Scientist: The target is a four helix bundle protein from Cytophagales, possibly one domain of a longer chain: MWDDFEENEEEDESEFDPKAHRDQIYAHPLMKKANEIVSLTHALVGSLDEARKELYGGMMMEDAMIMSAKFAGAEGVNDYIHKMENATIMKVHARHLNSMTYQLAMEETHAEEHLNLLREAIEEFKILFVAWVKGFDSQDRYDDGWGLFV

The starting design is a 91-residue minibinder: LKDELIDIYKNTPQPLIILKLYDAVKDVPPKEAIKALSELYKKAKKDGNDFIAEIIEAVLEREIRKVAPELLETDDYSDEKIEEIVKEVLN

Backbone model:
């Protein structure tokens, strides 16, 4: 088992351990919720007719996958500004994916209870997301010169 | 319920498994669903089917949240913690 600067393993006497840090990222509740959202999105997209798959499917799958990818990106940097940048991208794509569930409802593509599974997962993600963002250290900054989060 | 979940696991195209599992347990008492889903989770892990095991875990957590959401408020993300939570809910 390996960990990064929080390994302590757990330990324990461990120094930074990139594999253990990666394992902790993938076990994190926010990552697990993002993966549930990918699975639900995949199920909804997979049951669409071919025309709607072409119109919406790629976009919806990209939204879902970006949420997990940018969580990993934020956990791979120490800098508040870059963490907030990754978090902002996650938020934008979560909102768009949620909006797509209402587009699908209007087109009557799925049972409302199935669309609600994805909406509820996104709401749970938001709760975890808010707690996660509160843990960022706003004093650990590297100003990249673009003027955001400064 | 157990036989139905095993059928879903073995015979459903992977993208549809999460919805089929949800539909199978939605009208079942949560503790009965938790017991059956936990057994299916263990089967998926034993089979080396980690991706499907993660899907089962997501459905299992939804059922646990119905009866004991406080047990899901934890920093421990391990499979061992999930088993402890299931044991506590079923006791």
């Amino acid at each position: 088992m390996w960990d990064d600067f929080e390994e302590n393993e757990e330990e324990d006497e461990s120094e930074f351990d990139p594999k253990a840090h990666r394992d902790q990222i993938y076990a994190h509740p926010l990552m697990k919720k993002a993966n549930e959202i990918v699975s639900l999105t995949h199920a909804l997209v997979g049951s669409l007719d071919e025309a709607r798959k072409e119109l919406y499917g790629g976009m919806m799958m990209e939204d879902a996958m970006i949420m997990s990818a940018k969580f990993a990106g934020a956990e791979g940097v120490n800098d508040y500004i870059h963490k907030m940048e990754n978090a902002t991208i996650m938020k934008v794509h979560a909102r768009h994916l949620n909006s797509m569930t209402y587009q699908l409802a209007m087109e009557e593509t799925h049972a409302e209870e199935h669309l609600n599974l994805l909406r509820e997962a996104i709401e749970e993600f938001k709760i975890l997301f808010v707690a996660w963002v509160k843990g960022f250290d706003s004093q650990d900054r590297y100003d990249d010169g673009w003027g955001l989060f400064v | 319920l157990k036989d139905e979940l095993i059928d879903i696991y073995k015979n459903t195209p992977q993208p549809l498994i999460i919805l089929k599992l949800y539909d199978a347990v939605k009208d079942v008492p949560p503790k009965e669903a938790i017991k059956a889903l936990s057994e299916l989770y263990k089967k998926a892990k034993k089979d080396g089917n980690d991706f499907i095991a993660e899907i089962i875990e997501a459905v299992l957590e939804r059922e646990i949240r119905k009866v004991a959401p406080e047990l899901l408020e934890t920093d421990d993300y391990s499979d061992e913690k999930i088993e402890e939570i299931v044991k506590e809910v079923l006791n």

How does it sit?

Colleague: Every structure and effect here comes from computer prediction, with nothing measured in a lab. The binder docks mainly through two helices. Along helix 2, Ile18, Leu19 and Tyr22 cover a largely nonpolar target patch of Ser39, Leu40, Ala43, His114 and Leu117. Helix 4 is more polar, with Glu57, Arg62 and Arg65 forming salt bridges. In the binder's loops, Pro15 rests on the target's His42, and Tyr77 on its Ala27, His28 and Pro29.

Scientist: What do Ile55→Leu and Arg65→Asn do together?

Colleague: Predicted affinity falls. Residue 55 only grazes the target's Ser39 either way. Arg65 bridges to the target's Glu124, despite lying near its positive Lys33, whereas the short, neutral asparagine holds no contact. The binder's Glu54 also loses its hydrogen bond to the target's Asn35. The missing bridge is a plausible cause, though the replacements aren't separated.

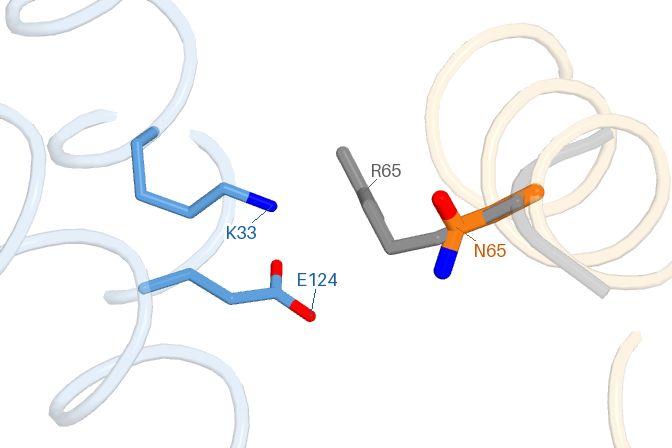
Arg65→Asn near the target's Lys33 and Glu124, with the old side chain gray, the new one orange and target residues blue. Throughout, dashed lines are the polar contacts of just the one model drawn; the text goes by what most predictions agree on, which may be fewer bonds.

Scientist: And Lys42→Glu, in the binder's helix 3?

Colleague: Predicted affinity holds about level. Neither side chain has a lasting target contact, which probably explains why reversing the charge matters so little. The start remains the working design.

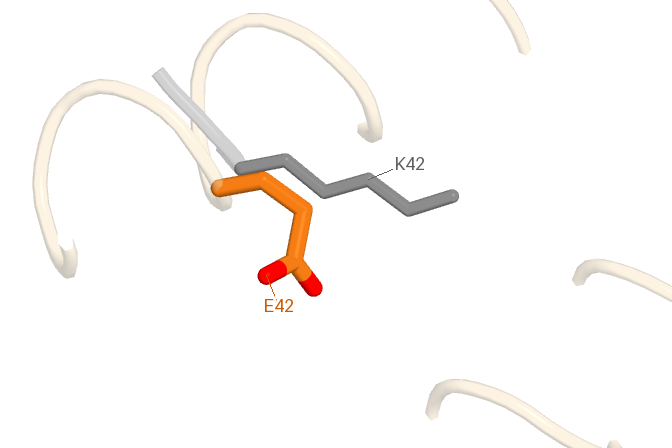
Lys42→Glu, with no target residue close enough to draw.

Scientist: What about Ile18→Val, Tyr22→Trp, Glu54→Ala and Ala58→Gly?

Colleague: They lower predicted affinity, and the binder's placement becomes uncertain. In the working design, Ile18 lies against the target's Ser39 and Leu40, Tyr22 against Leu117 and Ala58 against Glu36, while Glu54 bonds to Asn35. Three of these side chains shrink, and glycine tends to destabilize helices, but no single replacement can be blamed.

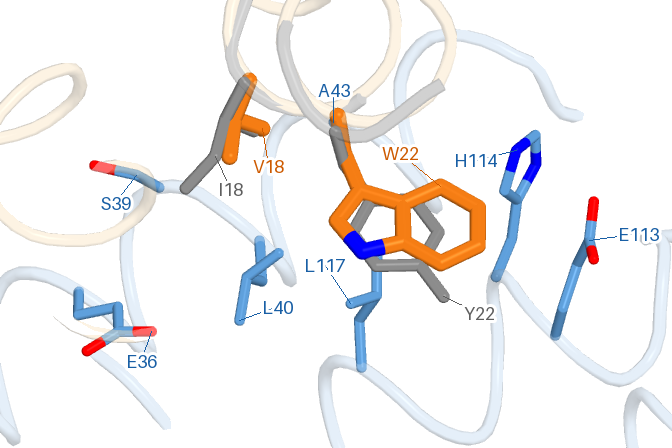
Ile18→Val and Tyr22→Trp among the target's Glu36, Ser39, Leu40, Ala43, Glu113, His114 and Leu117.

Scientist: How does Tyr22→Lys with Tyr77→Asp fare?

Colleague: Predicted affinity falls sharply, with no reliable docking. One ring covers the target's Leu117, and the other its Ala27, His28 and Pro29. Charged groups are costly to bury against such surfaces, so either replacement could be responsible.

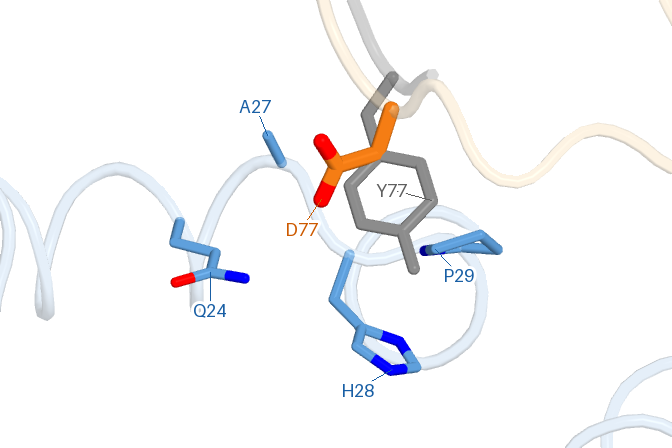
Tyr77→Asp, laid onto the earlier pose, near the target's Gln24, Ala27, His28 and Pro29.

Scientist: Take Asp23→Tyr with Arg65→Gln.

Colleague: There is a large fall in predicted affinity, and the arrangement is unresolved. Asp23 sits near the target's like-charged Glu113 but hydrogen-bonds to its His114. The variant gives up that carboxylate along with the charge that pairs with the target's Glu124. Those losses may outweigh any relief from repulsion.

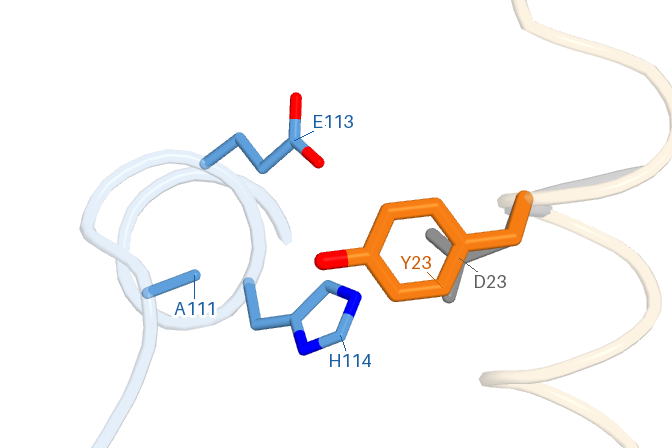
Asp23→Tyr, laid onto the earlier pose, beside the target's Ala111, Glu113 and His114.

Scientist: What happens with Glu57→Asp?

Colleague: Predicted affinity is essentially unchanged. Aspartate is one carbon shorter but still bridges to the target's flexible Lys32, suggesting some freedom in length here. The working design keeps its glutamate.

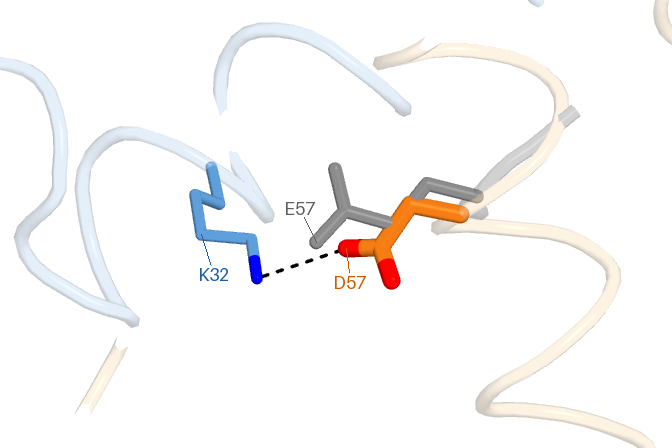
Glu57→Asp next to the target's Lys32.

Scientist: And Glu57→Lys with Ala58→Asn?

Colleague: For that pair, predicted affinity falls. The bridge to the target's Lys32 becomes two neighbouring positive charges, while Asn58 rests on its Glu36 as alanine does. The binder's Glu54 loses its bond to the target's Asn35, and Tyr77 trades the target's His28 for Lys32. Repulsion seems the likeliest cause, though asparagine, a poorer helix former, may contribute.

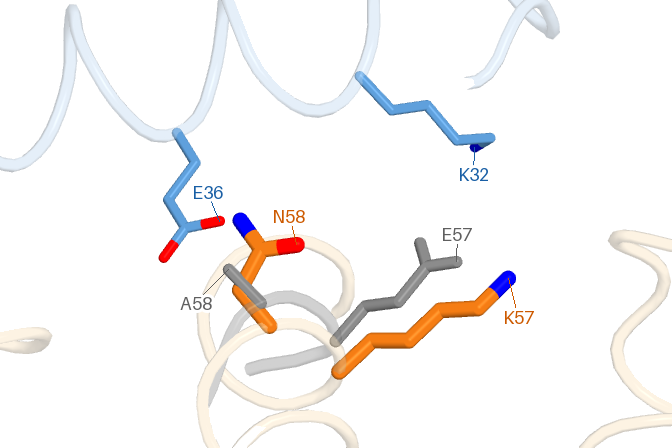
Ala58→Asn and Glu57→Lys facing the target's Lys32 and Glu36.

Scientist: What comes of Ile55→Thr and Arg62→Ser?

Colleague: Predicted affinity goes down. Arg62 bridges to the target's Glu36 and Glu120, lies against Leu117 and hydrogen-bonds to that residue's backbone. Serine keeps none of this, and residue 55 still just brushes the target's Ser39. The binder's Tyr22 gains a hydrogen bond to Glu36, apparently too little to compensate. I suspect the loss of arginine, whose length and charge suit that acidic spot.

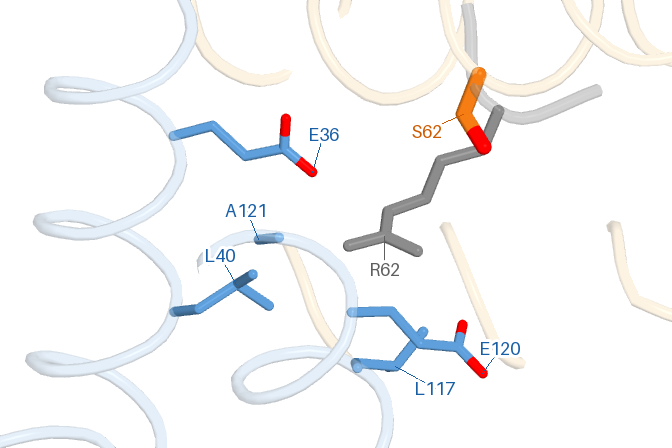
Arg62→Ser by the target's Glu36, Leu40, Leu117, Glu120 and Ala121.

Scientist: How about Leu16→Ile with Leu19→Lys?

Colleague: Predicted affinity falls steeply, and no dependable pose emerges. Leu16 only skims the target's Ala43, but Leu19 sits against both Ala43 and His114. Forcing a charge into that largely nonpolar patch is the more probable problem, although the two change together.

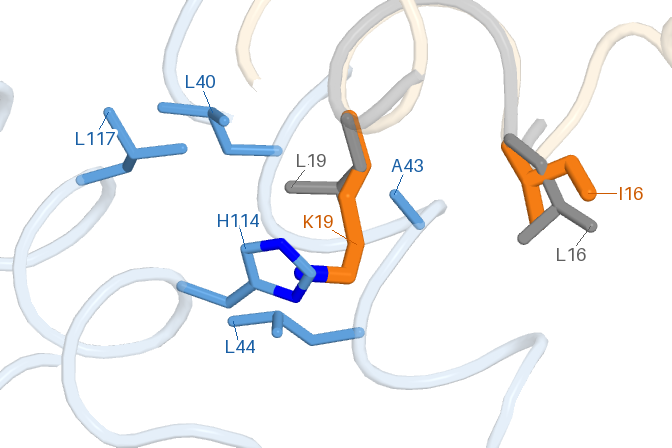
Leu19→Lys and Leu16→Ile, laid onto the earlier pose, near the target's Leu40, Ala43, Leu44, His114 and Leu117.

Scientist: What does Glu54→Trp do alone?

Colleague: It brings a fall in predicted affinity. The ring lies against the target's Tyr26 and Asn35, but the hydrogen bond to Asn35 disappears. Added bulk seems a poor exchange for a carboxylate at this polar edge.

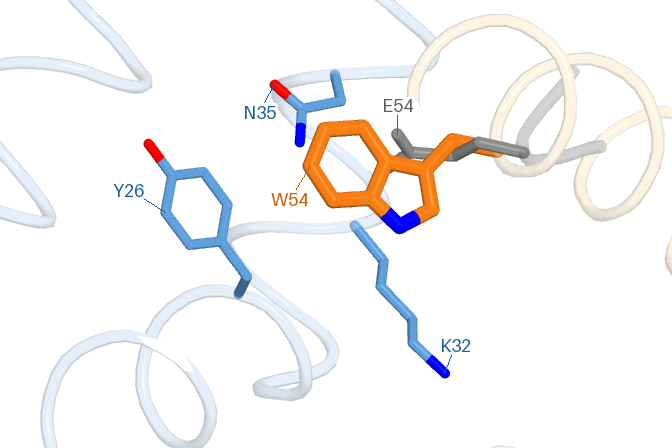
Glu54→Trp beside the target's Tyr26, Lys32 and Asn35.

Scientist: And Leu19→Phe with Tyr22→Trp?

Colleague: Predicted affinity rises, and this variant becomes the working design. Phe19 keeps leucine's contacts with the target's Ala43 and His114 and adds Leu40, Leu44 and Leu117. Trp22 spreads from the target's Leu117 onto Glu113 and His114. Fuller coverage of the patch probably helps, but this pair can't show how the credit divides.

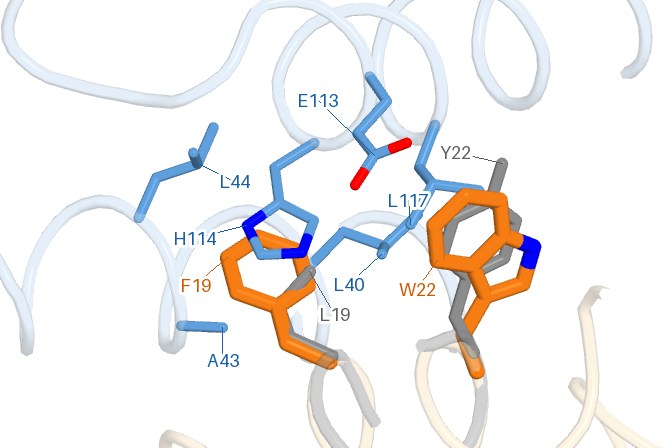
Leu19→Phe and Tyr22→Trp against the target's Leu40, Ala43, Leu44, Glu113, His114 and Leu117.

Scientist: On that background, what about Lys2→Leu, Trp22→Tyr, Lys42→Glu and Glu63→Gln?

Colleague: Predicted affinity rises substantially, so all four carry forward. The restored Tyr22 touches only the target's Leu117, and binder positions 2, 42 and 63 have no stable target contact before or after. Elsewhere, the binder's Glu61 gains a bridge to the target's Lys33, while nearing its like-charged Glu124, and Tyr77 forms a backbone-to-backbone hydrogen bond with the target's Ala27.

The contacts don't reveal which replacement drives this, and Lys42→Glu alone makes little difference in the starting design. Tryptophan's wider footprint is evidently dispensable.

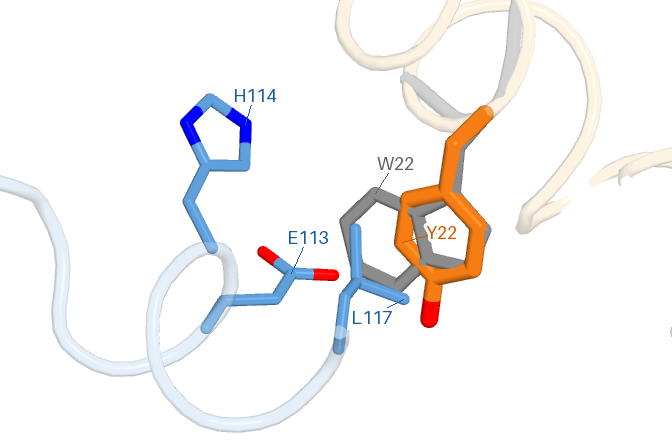
Trp22→Tyr near the target's Glu113, His114 and Leu117.

Scientist: What is the effect of Gln14→His and Glu54→Tyr?

Colleague: A large fall in predicted affinity. Gln14, in a loop, has a faint contact with the target's His42 that histidine lacks. Tyr54 gives up glutamate's hydrogen bond and packing with the target's Asn35, and merely grazes Tyr26, Lys32 and Asn35. The binder's Glu57 and Tyr77 gain contacts with Lys32, and Glu61 moves away from the target's Glu124, without making up the loss. As with tryptophan, a ring seems ill suited to position 54, though His14 may share the blame.

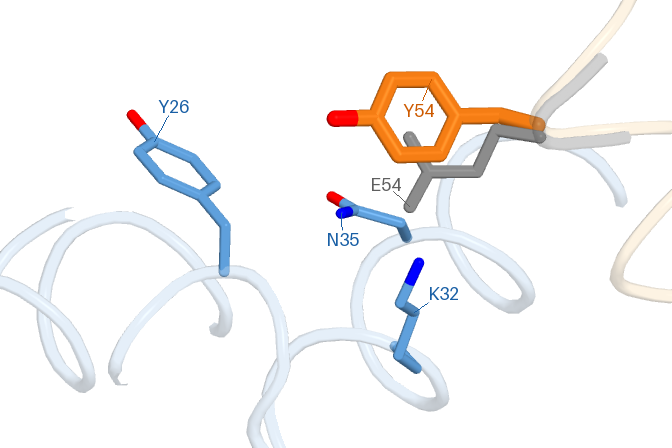
Glu54→Tyr near the target's Tyr26, Lys32 and Asn35.

Scientist: Consider Phe19→Ala, Lys26→Tyr, Ile55→Phe and Asp76→Ala.

Colleague: Predicted affinity falls a long way, leaving the docking uncertain. Alanine cannot fill the space Phe19 occupies, and tyrosine cannot reproduce Lys26's salt bridge to the target's Glu113. The other two start with marginal target contacts, Ile55 at Ser39 and Asp76 at Ala27 and Pro29. That makes the helix 2 replacements the stronger suspects.

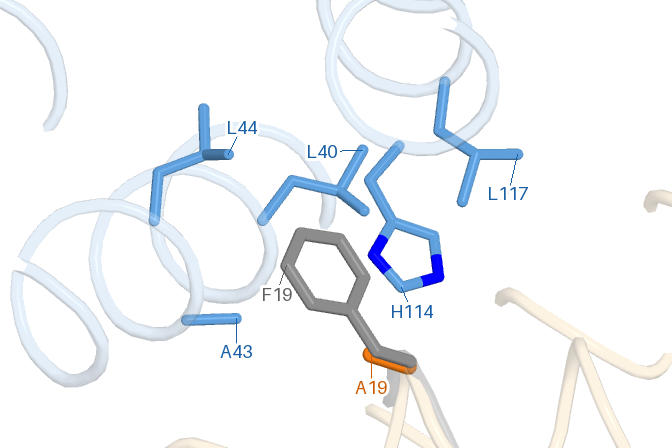
Phe19→Ala, laid onto the earlier pose, opposite the target's Leu40, Ala43, Leu44, His114 and Leu117.

Scientist: And Ile18→Val, Phe19→His, Asp23→Asn and Lys26→Trp?

Colleague: Predicted affinity falls heavily, and the pose can't be trusted. All four alter helix 2's contact face. Valine offers less surface to the target's Ser39 and Leu40, histidine puts a polar ring on the nonpolar patch, asparagine removes the charge beside the target's His114, and tryptophan can't bridge to its Glu113. Their separate costs are unknown.

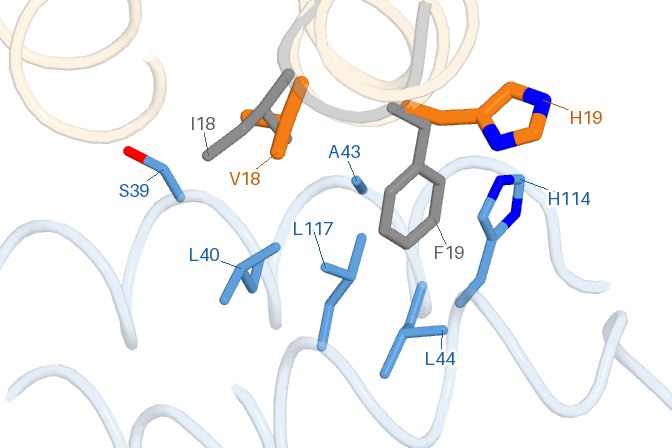
Phe19→His and Ile18→Val, laid onto the earlier pose, by the target's Ser39, Leu40, Ala43, Leu44, His114 and Leu117.

Scientist: What does Ile17→Phe do?

Colleague: Predicted affinity rises, and the replacement joins the working design. Although it lies in helix 2, neither side chain has a persistent target contact. The binder's Pro15 gains contact with the target's Ala43, Glu54 lets go of the target's Asn35, and Glu61 is no longer close to its Glu124. The ring may adjust how the helix sits, but the contacts don't settle the cause. They do suggest that the Asn35 bond isn't essential.

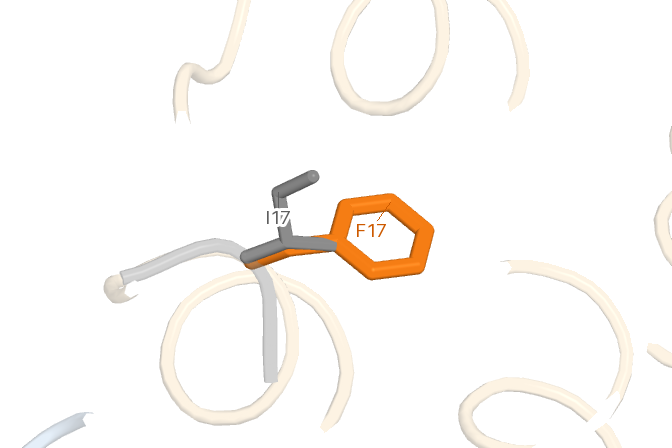
Ile17→Phe, with no target residue near enough to show.

Scientist: Which design comes out best overall?

Colleague: That one, with a confidently modelled interface and predicted affinity far above the start. It carries Lys2→Leu, Ile17→Phe, Leu19→Phe, Lys42→Glu and Glu63→Gln, of which only Phe19 steadily touches the target. Its sequence is: LLDELIDIYKNTPQPLFIFKLYDAVKDVPPKEAIKALSELYEKAKKDGNDFIAEIIEAVLERQIRKVAPELLETDDYSDEKIEEIVKEVLN

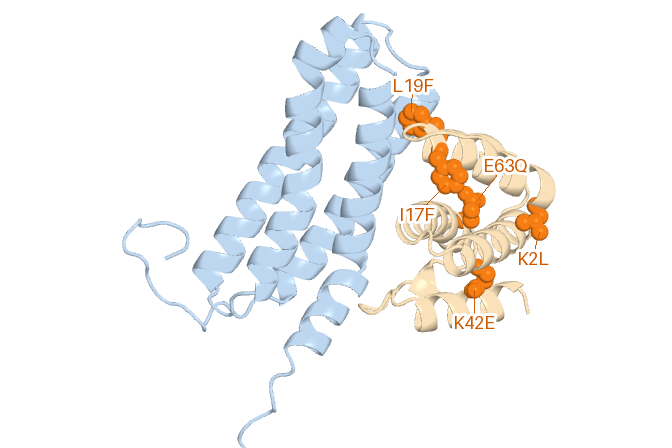
The final complex, with the target pale blue, the binder pale orange and side chains that differ from the start as orange spheres.

Scientist: So what does this target want from a binder?

Colleague: The predictions favor a nonpolar centre with matched charges around it. Phe19 covers the target's Leu40, Ala43, Leu44, His114 and Leu117, flanked by Ile18 and by Tyr22, which also hydrogen-bonds to the target's Glu36 in the final model. Pro15 and Tyr77 add packing from the loops.

Around that centre, they favor long, positive binder side chains: Lys26 for the target's Glu113, Arg62 for Glu36 and Glu120, and Arg65 for Glu124. Acidic ones fit at 54 and 57, which both end up paired with the target's Lys32, at 61 by its Lys33, and at 23 by its His114.

They disfavor small, polar or charged residues at binder position 19, charges replacing the tyrosines, rings at 54, a positive charge at 57 and loss of either arginine. Most of that evidence comes from combined replacements, so it is firmer as a pattern than at any one position. Residues without target contact also deserve attention, since position 17 alone shifts predicted affinity.